The starting design is an 80-residue minibinder, and its target is a lipoprotein from Caulobacteraceae, possibly a single domain of it.

Target sequence: MKKMVLLALLGLSACETASNRFDVRVGDGEVIGAEFRLCGRQVPLSRSGDRFTGVQPARCEGHGEIQVSFADRQAATCHIGYVTPGLDQVFDFIVRDGRCEAVV

Starting binder: ERVFNVKLPDGGTIRLSVPENLEPERFEIEKEKEDGRWIIKVIFIAENGKELTKIISLKNEEIAKEIYEAIKKVLKEELQ

Structure prediction before any mutation:
């Protein structure tokens, strides 16, 4: 049997810190970037192709936003649900035609 | 691990993860206010009596109620 990274995963299950993760897929437009906004802070999301991802860097609680900036059109705003530190949360969005829709 | 995905109306998903070897068969859930925060305790209970408690703490009363009800609904469907 392969001795995979499973042992590392098992070691993570008991000590894992809960995370608030954000995932935005941009379907059209000349995208410049995306940033997460909560508690008066702005943090850029990491880009991989048409996806922008990130985790909350601070233990902020509340409603936030993700702003997607374009070279060729107005920015799109994703309204994040309530972010709760200590919960393992994922907020997924698709941006198309200048509109941000939550993936439920 | 076993993950219970709890979807909220605002598009966020809460992931409640338990170790595979727990194998929960039932649960209890409590909500109470402590020191200006709402505390939600989710207790997973295995057939052999082992327990795992997840604790959620937040300030907003309406959101706490929403989270409590959403978790309760999913766990009732999945475990009961």
């Amino acid at each position: 049997m392969k001795k995979m990274v499973l042992l590392a995963l098992l070691g993570l299950s008991a000590c894992e810190t809960a995370s608030n993760r954000f995932d935005v897929r941009v379907g059209d437009g000349e995208v410049i970037g995306a940033e997460f906004r909560l508690c008066g802070r702005q943090v850029p999301l990491s880009r991989s192709g048409d996806r922008f991802t990130g985790v909350q860097p601070a233990r902020c609680e509340g409603h936030g936003e993700i702003q997607v900036s374009f070279a060729d059109r107005q920015a799109a705003t994703c309204h994040i649900g309530y972010v709760t530190p200590g919960l393992d949360q994922v907020f997924d969005f698709i941006v198309r035609d200048g509109r941000c829709e939550a993936v439920v | 691990e076993r993950v219970f995905n709890v979807k909220l109306p605002d598009g966020g998903t809460i992931r409640l993860s338990v170790p595979e070897n727990l194998e929960p068969e039932r649960f209890e859930i409590e909500k109470e206010k402590e020191d200006g925060r709402w505390i939600i305790k989710v207790i997973f209970i295995a057939e052999n009596g082992k327990e795992l408690t997840k604790i959620i703490s937040l300030k907003n009363e309406e959101i706490a109620k929403e989270i409590y009800e959403a978790i309760k609904k999913v766990l009732k469907e999945e475990l009961q």

All structures and binding effects here are computed predictions, not laboratory measurements. Residues belong to the binder unless marked as the target's.

The binder lays its second strand alongside the target, with backbone hydrogen bonds from T13 to target V90 and from R15 to target D88. I14 and I56 rest against target L87, while L58, N60 and I63 gather around target Y82. Salt bridges join R15 to target D88 and R37 to target E61. Each variant is made from the best design so far, the incumbent, and compared with it.

## Positions 14 and 59

What follows from I to L at position 14 and K to P at position 59? I14 touches target L87, and K59 lies against target E61, hydrogen bonding to it through the backbone.

The variant ranks far worse. L14 still meets target L87, but P59 trades target E61 for Y82, which N60 no longer touches. Rigid proline may distort this loop.

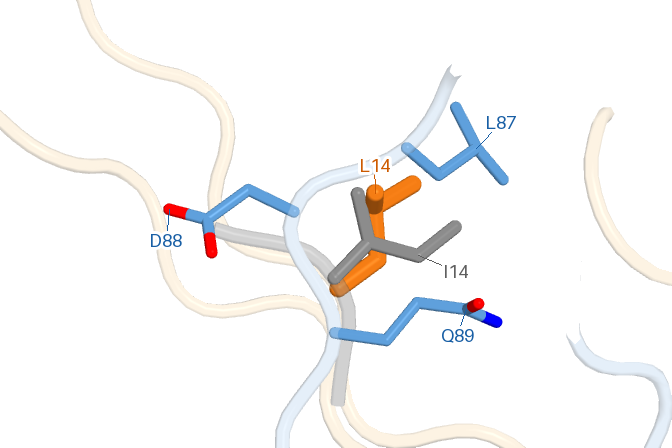
I to L at position 14, with the old side chain gray, the new one orange and target L87, D88 and Q89 blue. Only one of the repeated predictions is pictured each time, with dashes for its possible hydrogen bonds; a bond that most other predictions lack is treated as absent in the text.

## Positions 58 and 63

L58 and I63 both lean on target Y82. How do L to P at position 58 and I to T at position 63 fare?

The predicted effect is strongly negative. The binder shifts, P58 only grazes target E61 and T84, and T63 hardly reaches target Y82. Proline probably disturbs the strand, and threonine offers less nonpolar surface.

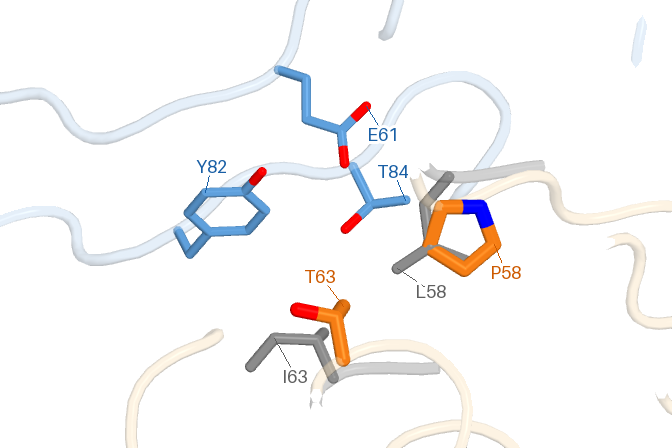
L to P at position 58 and I to T at position 63 near target E61, Y82 and T84, with the old binder overlaid on the new pose.

## Positions 37 and 60

What about R to Y at position 37 and N to S at position 60? R37 pairs with target E61, and N60 touches target Y82.

By the model, this variant is far less likely to bind. It cannot be placed reliably, so no new contacts can be read, though tyrosine lacks the charge for a salt bridge.

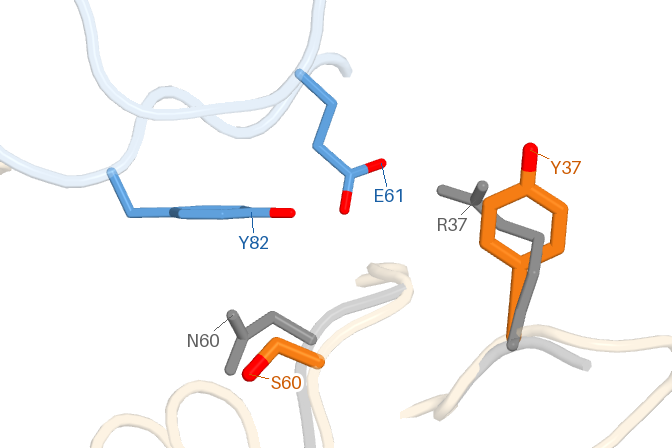
R to Y at position 37 and N to S at position 60, overlaid on the earlier pose beside target E61 and Y82.

## Positions 11 and 60

G11 skims target V90, A102 and V103, while N60 meets target Y82. What comes of G to A at position 11 and N to Y at position 60?

The variant ranks better and becomes the incumbent. The A11 backbone hydrogen bonds to target Q89, and Y60 rests on target Y82. New backbone bonds also link D10 to target Y82 and S57 to target T84. Alanine may steady the strand and tyrosine may suit its aromatic neighbor, but their shares cannot be separated.

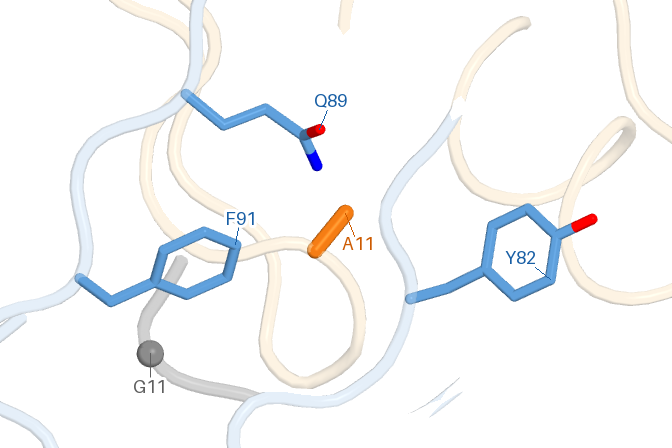
G to A at position 11 near target Y82, Q89 and F91, with the old binder overlaid on the new pose.

## Positions 14 and 56

How does the design respond to I to M at position 14 and I to V at position 56? Both isoleucines touch target L87.

The mutations are expected to hurt greatly. Both replacements still touch target L87, so the contacts do not explain the drop.

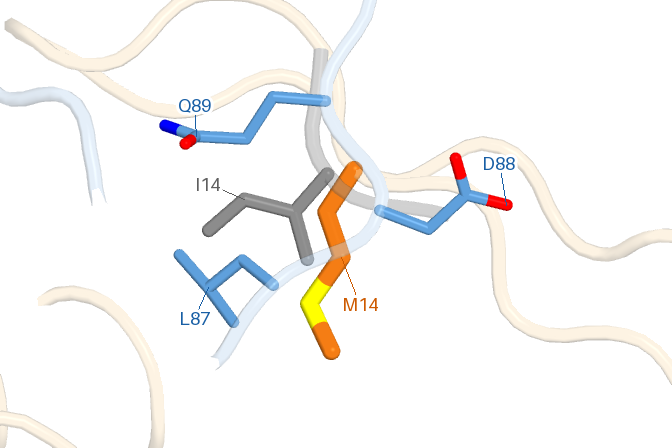
I to M at position 14 beside target L87, D88 and Q89.

## Positions 11 and 12

The A11 backbone bonds to target Q89, and G12 brushes target V90 and F91. What do A to P at position 11 and G to S at position 12 do?

They rank far worse. P11 meets target I80, F93 and A102, and S12 meets target F91, but the backbone bonds to target Q89, Y82 and T84 disappear. The added packing apparently cannot replace them.

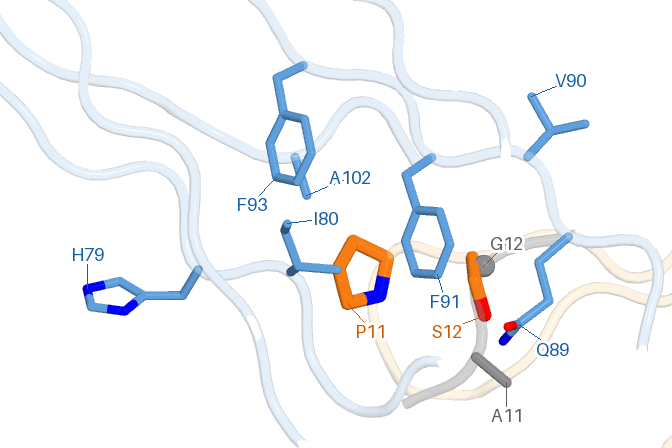
A to P at position 11 and G to S at position 12 near target I80, F91, F93 and A102, with the old binder overlaid on the new pose.

## Positions 11 and 58

What happens with A to V at position 11 and L to D at position 58? A11 bonds to target Q89, and L58 lies against target Y82.

The predicted effect is negative. V11 keeps the bond and reaches target Y82. D58 hydrogen bonds to target T84 but sits near the negative target E61, while R15 loses its salt bridge and S57 its backbone bond. Charge repulsion and lost nonpolar contact are plausible causes.

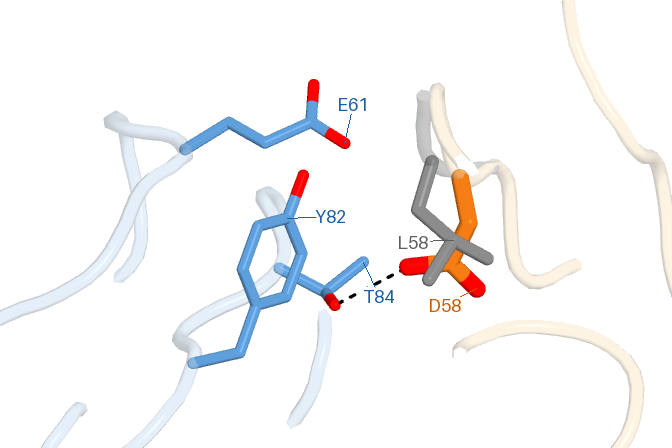
L to D at position 58 among target E61, Y82 and T84.

## Positions 11 and 58 again

With A11 bonded to target Q89 and L58 against target Y82, what comes of A to Y at position 11 and L to I at position 58?

The pair is expected to help, and both mutations join the incumbent. Y11 keeps the bond and settles against target G81 and Y82, while I58 retains target Y82. The D10 backbone bond moves to target G81, and K59 gains one to target Y82 while losing its packing against target E61. The larger ring may cover this target loop more fully, though isoleucine could also contribute.

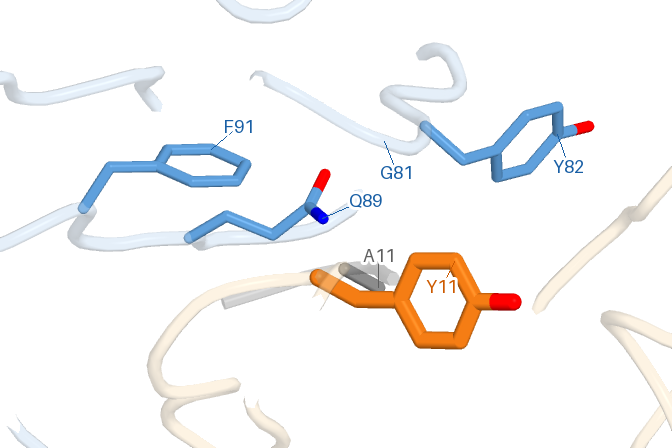
A to Y at position 11 beside target G81, Y82, Q89 and F91.

## Positions 14 and 58

I14 touches target L87, and I58 touches target Y82. How does I to Y at both positions 14 and 58 fare?

Binding becomes far less likely, by the model. Y14 adds a hydrogen bond to target Q89 and Y58 adds contact with target T84, but R15 no longer rests on target D88 and K59 loses its bond to target Y82. The bulky rings may displace their neighbors.

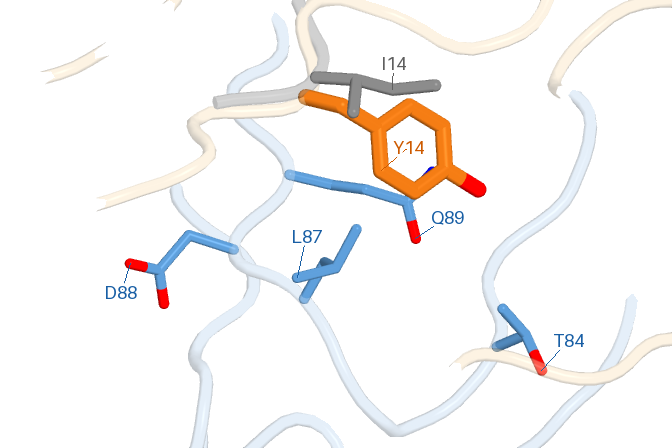
I to Y at position 14 near target T84, L87, D88 and Q89.

## Positions 13 and 37

What follows from T to E at position 13 and R to Y at position 37? T13 pairs its backbone with target V90, and R37 bridges to target E61.

The variant ranks far worse. E13 preserves the pairing, but Y37 scarcely reaches target E61, and R15 loses its bridge to target D88. The missing charge pairs probably matter.

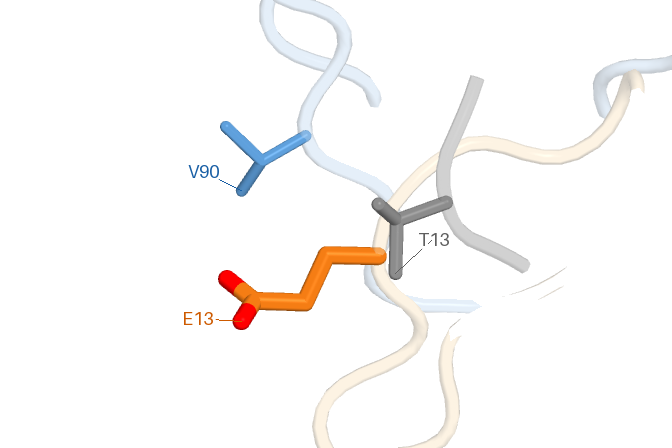
T to E at position 13 beside target V90.

## Positions 37 and 63

R37 pairs with target E61, and I63 meets target Y82. What about R to F at position 37 and I to N at position 63?

A large negative effect is predicted. N63 still meets target Y82, but F37 finds no lasting partner. The binder shifts, parting K7 from target V104, and D10 and Y11 from target G81. The salt bridge may help anchor the pose.

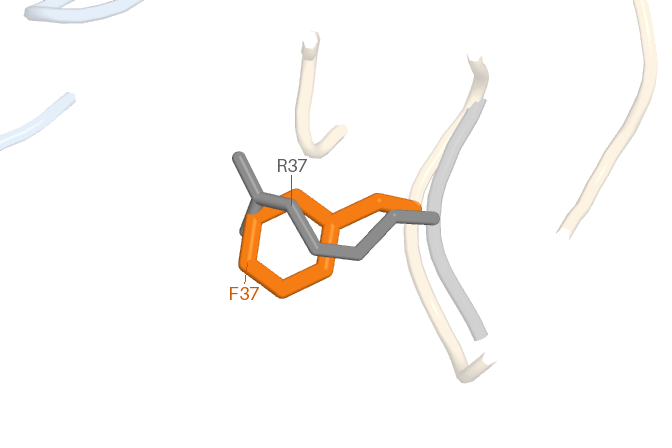
R to F at position 37, with the old binder overlaid on the new pose.

## Positions 9 and 12

What do P to V at position 9 and G to F at position 12 do? P9 rests on target V104, and G12 lightly touches target V90 and F91.

They are expected to hurt badly, and the model finds no dependable placement. Phenylalanine may lack room, or the loop may need proline's stiffness, but there are no contacts to confirm either.

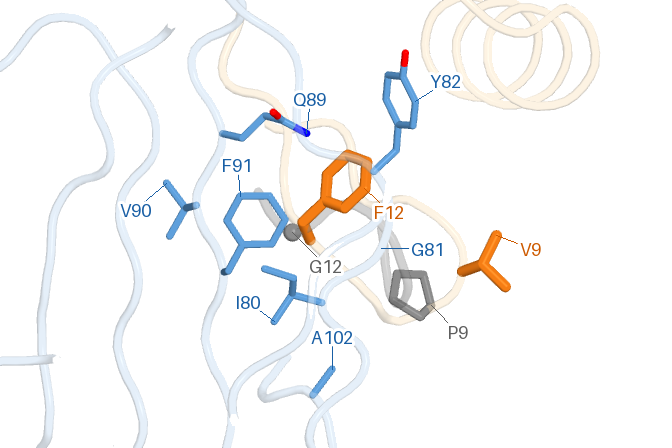
G to F at position 12 and P to V at position 9, with target I80, Y82, V90 and F91.

## Positions 57 and 60

The S57 backbone bonds to target T84, and Y60 leans on target Y82. How do S to A at position 57 and Y to L at position 60 compare?

They rank far worse than the incumbent. Both new residues only graze the target, and the binder shifts, losing contacts with target G81 and V104. Smaller side chains may support this edge less well.

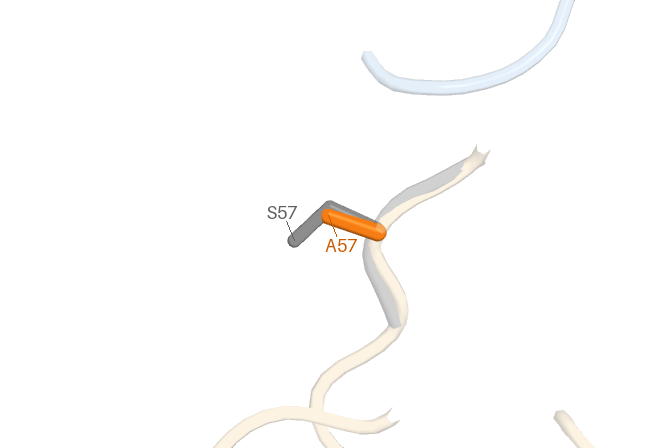
S to A at position 57, with the old binder overlaid on the new pose.

## Positions 10 and 76

What happens with D to N at position 10 and K to E at position 76? D10 pairs its backbone with target G81, while K76, on the helix, has no lasting target contact.

The ranking is about the same, and the incumbent stays. N10 keeps the bond and E76 remains uninvolved, suggesting that neither original charge is essential.

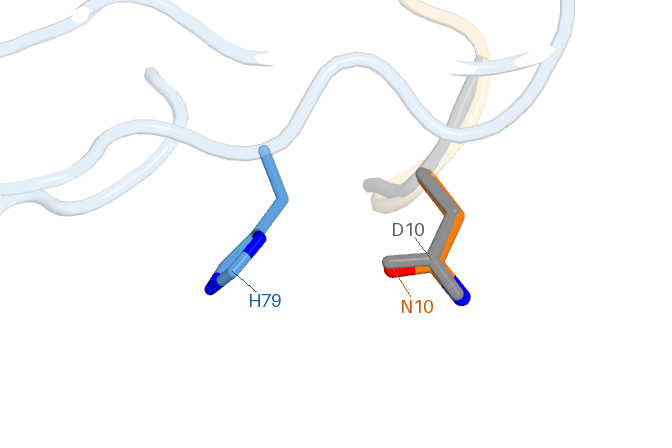
D to N at position 10 beside target H79.

## Positions 37 and 57

R37 bridges to target E61, and the S57 backbone bonds to target T84. What comes of R to Q at position 37 and S to T at position 57?

The model finds this variant far less likely to bind. T57 keeps its bond, but Q37 makes no consistent contact, and R15 sits near the positive target R21. A neutral polar side chain seems a poor substitute for arginine.

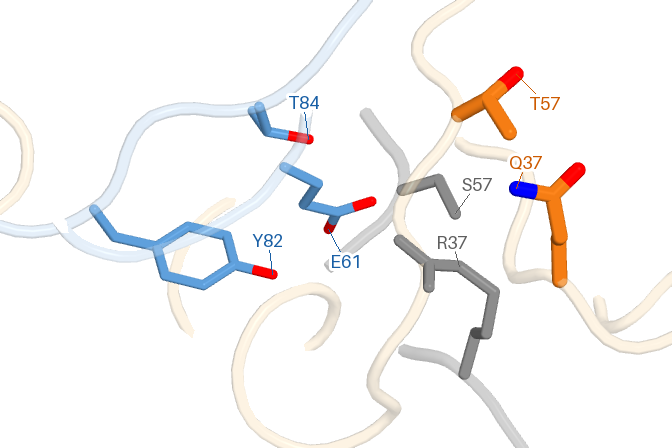
S to T at position 57 and R to Q at position 37, with target E61, Y82 and T84.

## Positions 8 and 63

How do L to M at position 8 and I to L at position 63 fare? L8 brushes target V104, and I63 touches target Y82.

The predicted effect is sharply negative. M8 has no lasting contact. L63 retains target Y82, but I58 leaves it for target T84, and R15 loses its salt bridge. Altered side-chain shapes may unsettle nearby packing.

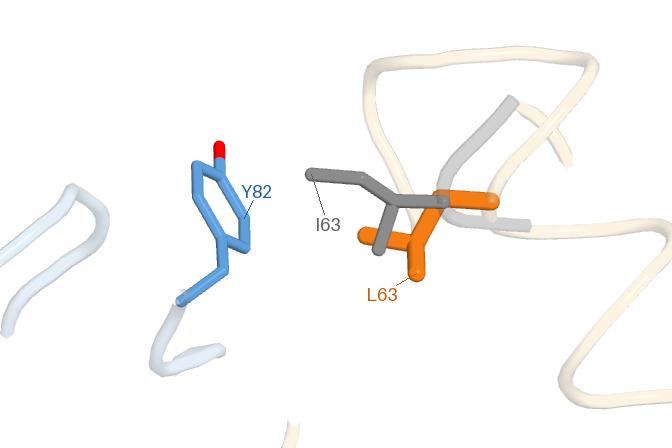
I to L at position 63 beside target Y82.

## What the predictions favor

The overall best design ranks far better than the start and carries G to Y at position 11, L to I at position 58 and N to Y at position 60.

Final binder: ERVFNVKLPDYGTIRLSVPENLEPERFEIEKEKEDGRWIIKVIFIAENGKELTKIISIKYEEIAKEIYEAIKKVLKEELQ

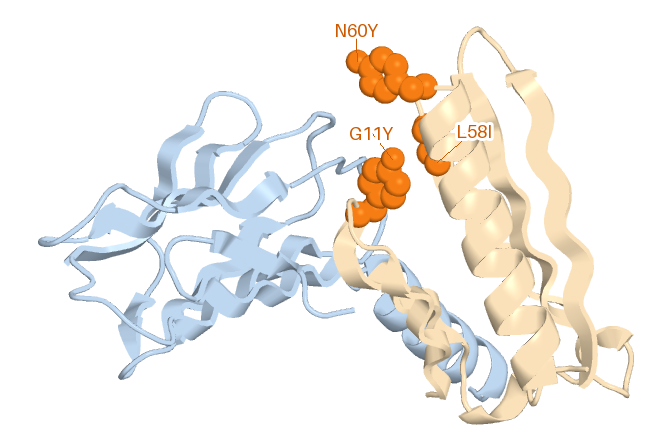
The final complex, with the target pale blue, the binder pale orange and side chains that differ from the start as orange spheres.

Because mutations come in pairs, preferences at single positions are inferences. The predictions favor a strand whose backbone at positions 11, 13 and 15 bonds to target Q89, V90 and D88. They favor tyrosines at 11 and 60 and isoleucines at 58 and 63 around target Y82, isoleucines at 14 and 56 against target L87, and arginines at 15 and 37 opposite target D88 and E61.

They disfavor removing the charge at 37, placing an acid at 58, introducing proline at 11, 58 or 59, and enlarging G12. Even conservative replacements of I14, I56 or I63 appear only in variants predicted to bind far less well.